Researcher: The target is UPF0102 protein C0582_04180 from Alphaproteobacteria: MIFVHLKKIFSTSTQKRYWPWLRGYAAELLASSYLLFCGYKIIAHRVKTPYGEIDLIAKKGSAYIFIEVKYRAHHHQGAYALTHKQIRRITQAATSYQRNIPPTAQIRFDVILINRYYQLKHHLNALSIDHAH

The starting minibinder is: MDEDEIEELKKLREEMRKLFKKLSESPKSERKKKALKALEEKLDDFDDVVKEIEKNKKMDPKERKIAIRELIKAMKRILKFFKKFREELKKEQ

The predicted pose of the binder on its target:
Amino acid sequence: MIFVHLKKIFSTSTQKRYWPWLRGYAAELLASSYLLFCGYKIIAHRVKTPYGEIDLIAKKGSAYIFIEVKYRAHHHQGAYALTHKQIRRITQAATSYQRNIPPTAQIRFDVILINRYYQLKHHLNALSIDHAH
Amino acid sequence: MDEDEIEELKKLREEMRKLFKKLSESPKSERKKKALKALEEKLDDFDDVVKEIEKNKKMDPKERKIAIRELIKAMKRILKFFKKFREELKKEQ
Repeated sequence: MIFVHLKKIFSTSTQKRYWPWLRGYAAELLASSYLLFCGYKIIAHRVKTPYGEIDLIAKKGSAYIFIEVKYRAHHHQGAYALTHKQIRRITQAATSYQRNIPPTAQIRFDVILINRYYQLKHHLNALSIDHAH
Repeated sequence: MDEDEIEELKKLREEMRKLFKKLSESPKSERKKKALKALEEKLDDFDDVVKEIEKNKKMDPKERKIAIRELIKAMKRILKFFKKFREELKKEQ
């Protein structure tokens, strides 16, 4: 999965676009490792849907957790906040994915923040499905 | 090219591999074994990333150095989580 993506980047991408991608990779690697340590099962990474890309999908118990990984230089109050547009995109993308999970499963939306020192904060239930209304 | 930073990255990866092996040899639950196997697959991907960074002559040297430093930061944080995890396993004995 990631190996095929890396070869495409190294073969075709311009050097100016390489750094943002690698920062994203490092952040996702850290988030994935944190989640595994906390007992989550990682279901999928960078899942493409008609409504956008889902960064991480994890499972813990009967819950399926859709996770947005955000890089912010500092962990200040409100750093995990998402705009209404971002919330609608993520909830629509998650709805599109629900075909692949049990209809009775609990759905949760989390945000993982990573700062410039690669310190991690995990905000559970950072999004509400009702918030989109 | 900054070979010192590449060597530091490889050293951190080797330290992670050794720690991962020790955690795998002390199974406490099947769930923890599955989680460690999933991380092992991620570490194999990491080896591929390091190899491609070493071989990529098209990458701007300044951006390459930044990329390596960011990977080092991330790996150090991952090691910290696993060292803490190992300490918690010792308390369960």

Modeller: All structures and binding changes here are computed predictions, not laboratory measurements.

Researcher: What would you expect N56D+I78V to do to binding?

Modeller: Probably strengthen it. In a binder loop, N56 only grazes target F10, whereas D56 packs against F10 and Y18 and hydrogen-bonds to Y18. On binder helix 3, the smaller V78 keeps isoleucine's contacts with target L29, L30 and S33. The hydrogen bond may help, but neither substitution is tested alone. Both enter the working design.

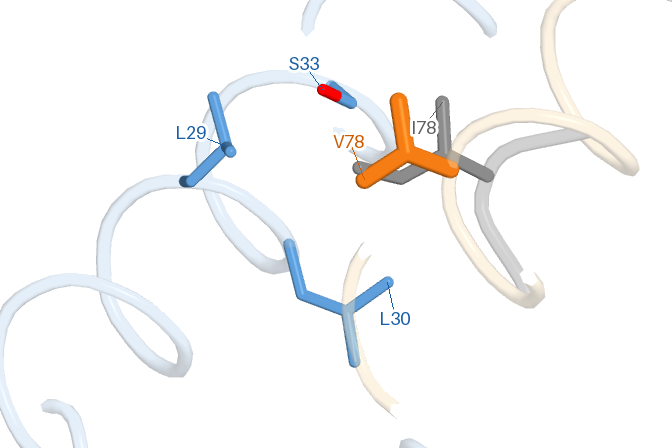
I78V beside target L29, L30 and S33, with the old side chain gray, the new one orange and target residues blue. Throughout, dashed lines are the polar contacts of just the one model drawn; the text follows the consensus of the predictions, so the two can differ.

Researcher: Is A67L predicted to outperform the working design?

Modeller: No, it underperforms. Alanine, on helix 3, sits against target W19 and L22. Leucine keeps L22 but trades W19 for Y18, suggesting that extra bulk fits awkwardly against this target helix. A67 stays.

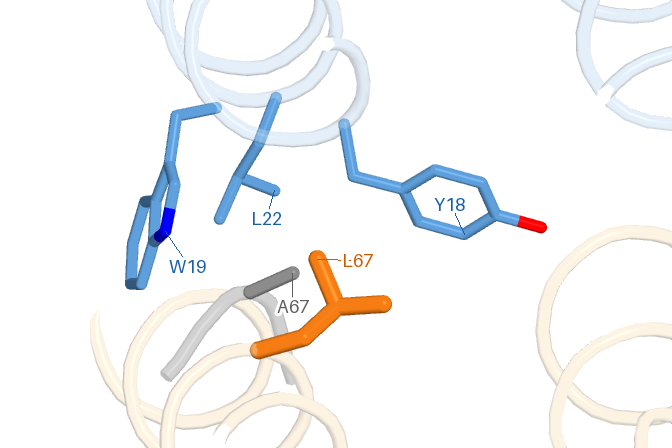
A67L with target Y18, W19 and L22.

Researcher: Can K84W+E88N out-bind the working design?

Modeller: No, it is predicted to fall short. Late in helix 3, K84 lies against target F37 and E88 brushes it. The variant has no reliable pose, so its contacts cannot explain the loss. Both substitutions are dropped.

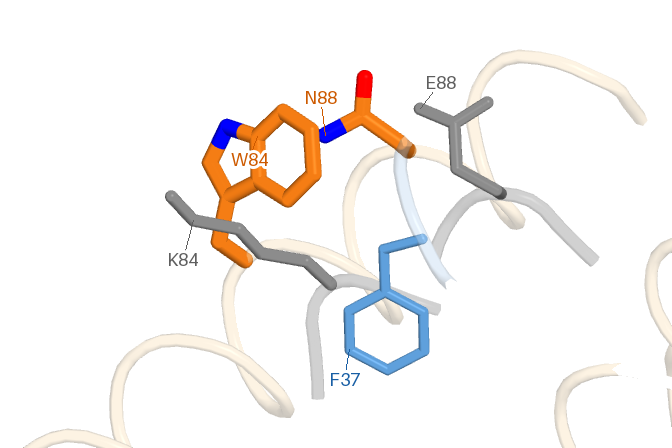
K84W+E88N with target F37.

Researcher: How should D45M+E70N affect binding?

Modeller: Probably weaken it greatly, so neither is kept. D45, on helix 2, touches target I2. E70, on helix 3, contacts target W19 and Y118 and hydrogen-bonds to Y118. The shorter asparagine might miss that bond, but the new pose is uncertain and either substitution could be responsible.

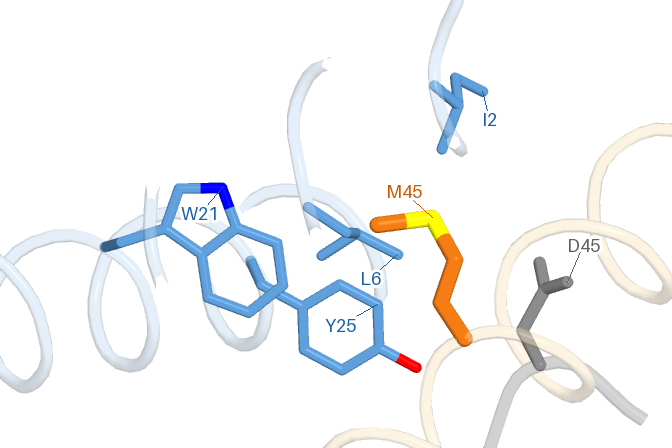
D45M with target I2, L6, W21 and Y25.

Researcher: Does I53L outperform the working design?

Modeller: No, they are predicted to perform alike. Both isomers make only glancing contact with target F10 from helix 2, so moving the branch apparently matters little. I53 remains.

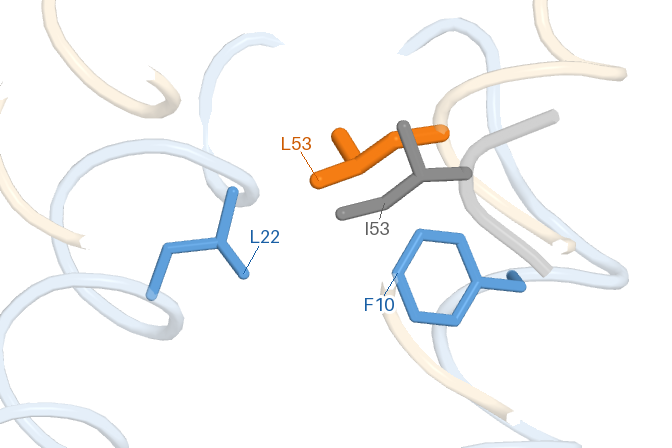
I53L with target F10 and L22.

Researcher: Can E52Y+I66L out-bind the working design?

Modeller: No, the prediction is a tie. On helix 2, E52 touches target F10, while the larger tyrosine also covers F3, L6 and K7. On helix 3, I66 rests on target W19, but leucine finds no lasting contact. Gain and loss may cancel, or both may be unimportant. Neither is adopted.

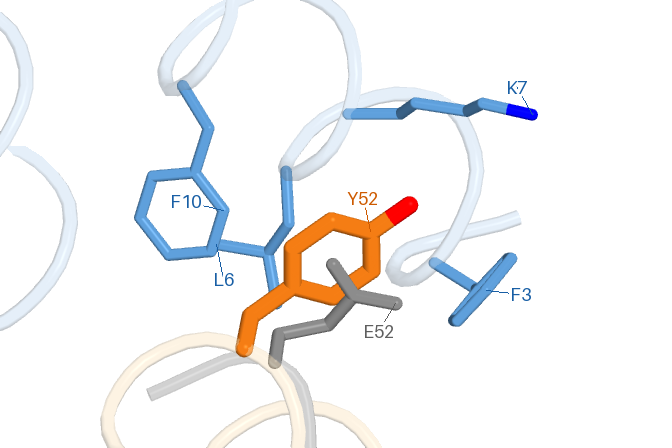
E52Y with target F3, L6, K7 and F10.

Researcher: What do you expect from I66V+A74W?

Modeller: Probably much weaker binding, so both are discarded. I66 contacts target W19, and A74, on helix 3, nestles against target A26 and Y118. Tryptophan plausibly overfills that space, though without a dependable pose or separate variants, this is only an inference.

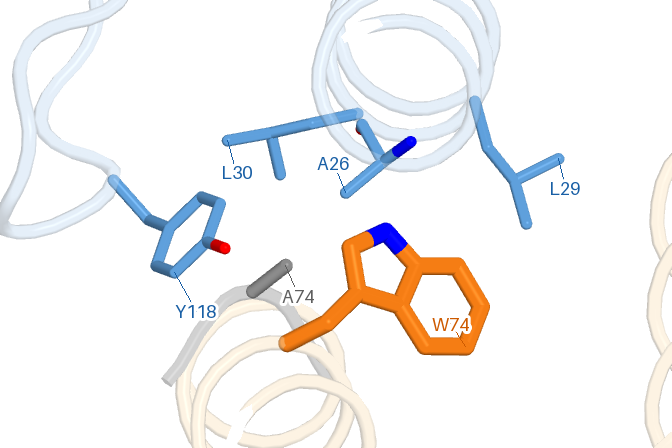
A74W with target A26, L29, L30 and Y118.

Researcher: Does A67K+K84R outperform the working design?

Modeller: No, it is predicted to underperform, and no trustworthy pose emerges. Lysine puts length and charge where alanine meets target W19 and L22, while arginine keeps the charge beside target F37 but changes its shape. Crowding at 67 would fit the leucine result, although arginine could contribute. Neither is retained.

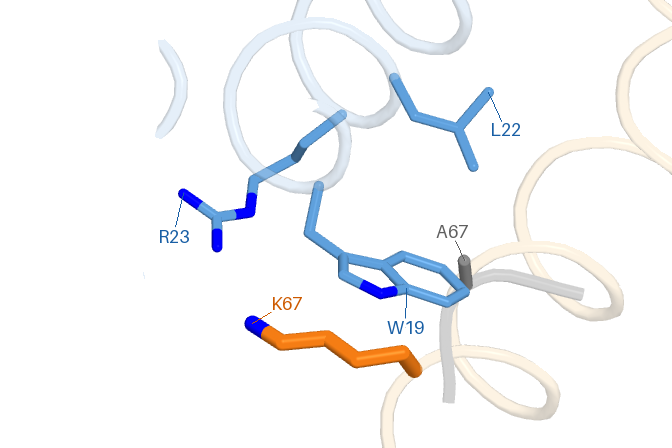
A67K with target W19, L22 and R23.

Researcher: Can K84S out-bind the working design?

Modeller: No, it falls short in the prediction, leaving K84 in place. The pose is unresolved, but serine lacks the hydrocarbon stem that lysine can lay on target F37. Since the tryptophan and arginine variants also lose, albeit with companion substitutions, lysine's particular shape may suit this spot.

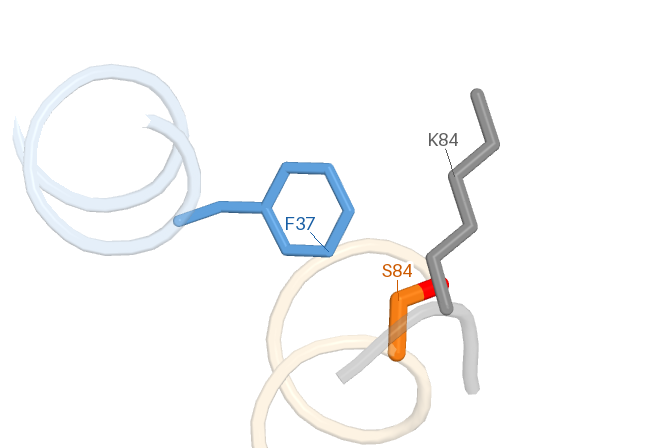
K84S with target F37.

Researcher: What should I53P+I68T do to binding?

Modeller: Probably weaken it sharply, and both are set aside. I53 hardly reaches target F10, and I68, on helix 3, has no consistent target contact, so contacts explain little. Proline may disrupt helix 2, or threonine may loosen the binder's own packing. The variant cannot be placed confidently.

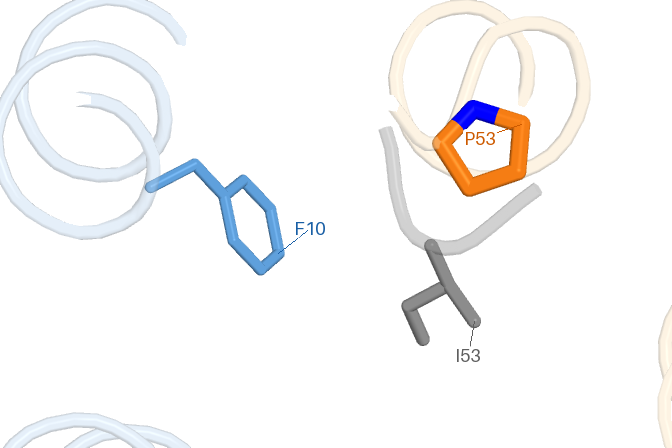
I53P near target F10, with the variant laid onto the earlier design's pose.

Researcher: Does A35S outperform the working design?

Modeller: Yes, it is predicted to, and it carries forward. Alanine, early in helix 2, has no stable target contact. Serine packs against target I42 and hydrogen-bonds to its backbone, plausibly anchoring the helix to that strand. Binder K42 also gains a salt bridge with target E28, though it comes close to the similarly charged target R46.

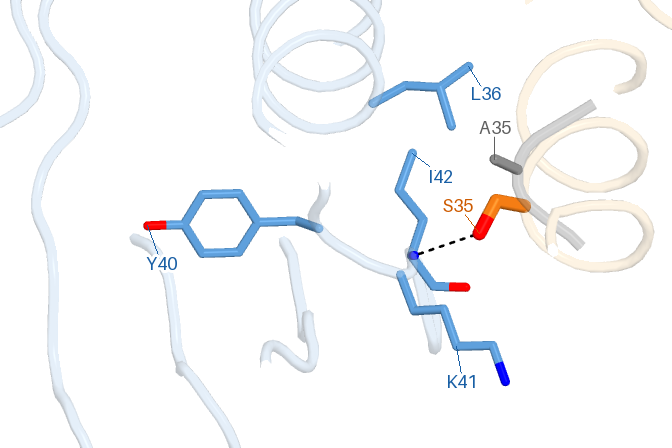
A35S with target L36, Y40, K41 and I42, with the old binder laid onto the new pose.

Researcher: Can V49A out-bind the working design?

Modeller: Yes, by prediction it can. Valine, on helix 2, contacts target W21 and L22, while alanine keeps only W21. Binder F85 gains contact with target F37, and binder E63 loses a salt bridge to target R17. Perhaps the smaller residue lets the helices settle better, but the contacts give no clear reason. A49 joins the working design.

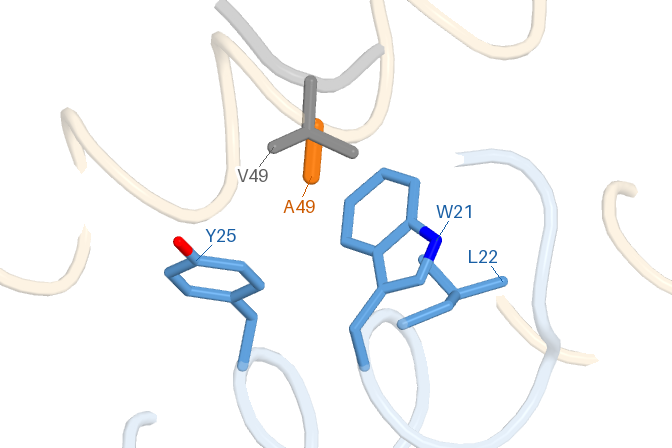
V49A with target W21, L22 and Y25.

Researcher: What would you expect of L43F+F81Y?

Modeller: Probably stronger binding, and both are kept. On helix 2, F43 meets target L29 as leucine does. On helix 3, Y81 retains phenylalanine's contacts with target L30, S33, Y34 and F37. Aromatic rings suit this largely hydrophobic face, but unchanged partners leave the gain unexplained, and neither substitution can be credited alone.

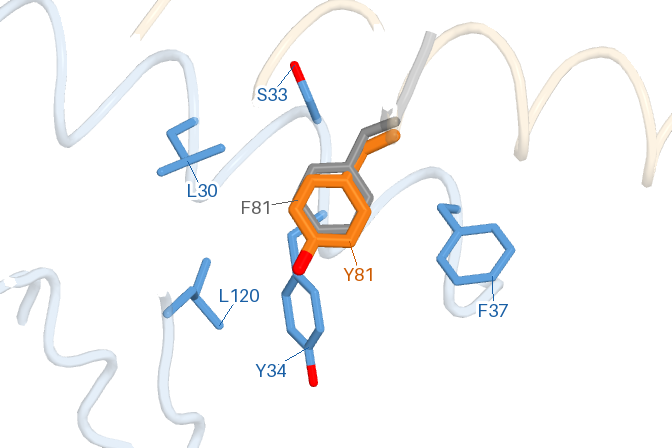
F81Y with target L30, S33, Y34, F37 and L120.

Researcher: Does E52D+F85G outperform the working design?

Modeller: No, it is predicted to underperform. Position 52 exchanges a faint touch on target W21 for packing against F3. F85, on helix 3, covers target L36 and F37, whereas glycine scarcely reaches F37. Binder E70 also loses its hydrogen bond to target Y118. Removing the ring seems the likelier cause, though it is not isolated. Both are dropped.

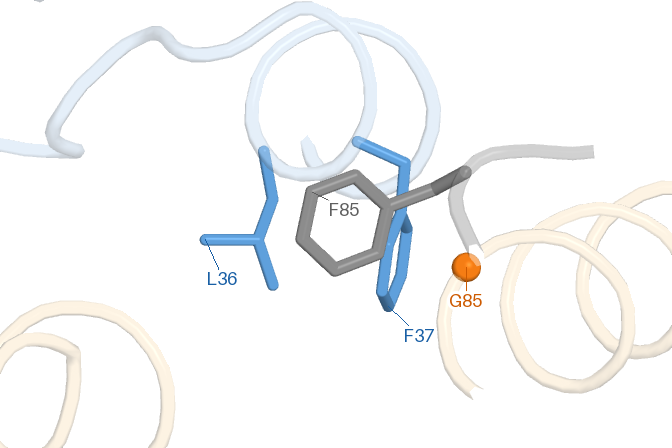
F85G with target L36 and F37.

Researcher: Can L36I+D45L out-bind the working design?

Modeller: No, they are expected to tie, so neither is adopted. Binder position 36, on helix 2, makes no steady target contact with either residue. D45 now rests on target Y25, and leucine adds H5, L6 and W21. Broader hydrophobic contact here brings no evident benefit in this pairing.

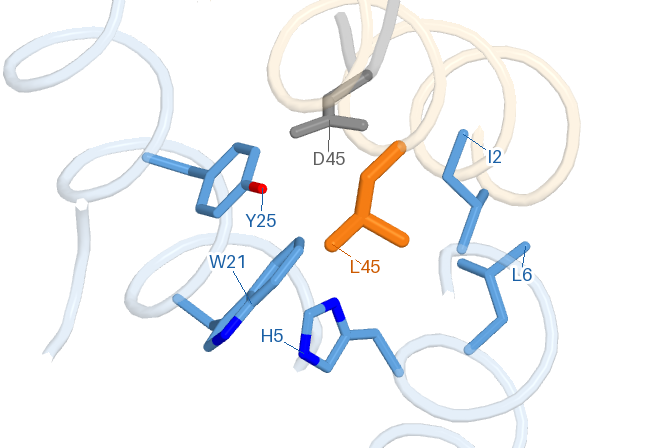
D45L with target I2, H5, L6, W21 and Y25.

Researcher: How should K42Q affect binding?

Modeller: Probably very little. Lysine, on helix 2, packs against target E28, L29 and H45, attracting E28 while sitting near positive R46. Glutamine keeps H45 and hydrogen-bonds to target S32 and the E28 backbone. Those bonds and relief from repulsion may offset the lost salt bridge. K42 stays.

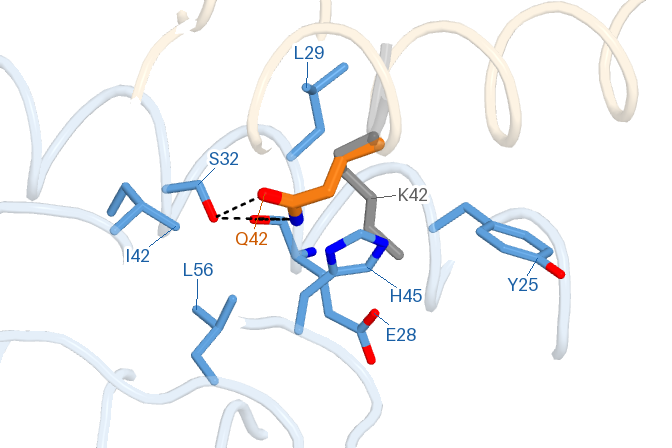
K42Q with target Y25, E28, L29, S32, I42, H45 and L56.

Researcher: Which design is best overall?

Modeller: The one carrying A35S+L43F+V49A+N56D+I78V+F81Y, which has a confidently modelled interface and is predicted to bind far better than the start: MDEDEIEELKKLREEMRKLFKKLSESPKSERKKKSLKALEEKFDDFDDAVKEIEKDKKMDPKERKIAIRELIKAMKRVLKYFKKFREELKKEQ

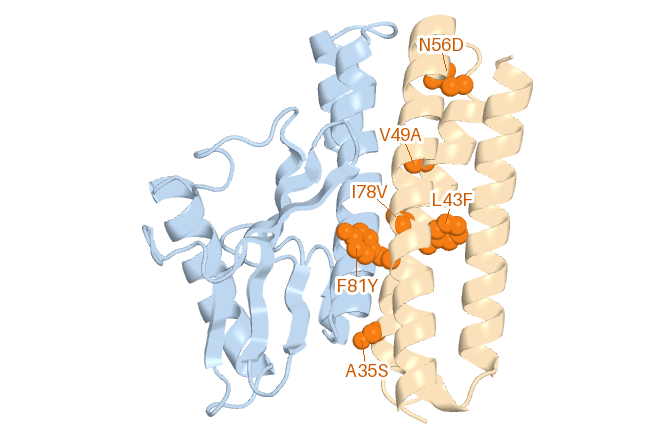
The final complex, with the target pale blue, the binder pale orange and side chains that differ from the start as orange spheres.

Researcher: What does this target want from a binder?

Modeller: The predictions favor hydrophobic cover along its helix from Y18 to F37. Binder L39, F43, F46 and V78 gather around target L29, while Y81, F85 and the stem of K84 meet target F37. Small side chains are favored at binder 49 and 67, and probably 74.

Polar contacts flank that surface. Binder S35 bonds to the target I42 backbone, E70 pairs with target R23 and bonds to Y118, and R77 bonds to the Y118 backbone. Binder 42 accepts lysine or glutamine.

The predictions argue against bulk at 67 and shortening K84. Less certainly, because these come from paired substitutions, they discourage tryptophan at 74, proline within helix 2, and giving up E70 or F85. Larger side chains at 45 or 52, reaching toward the target's N-terminal stretch, show no predicted advantage in the combinations tried.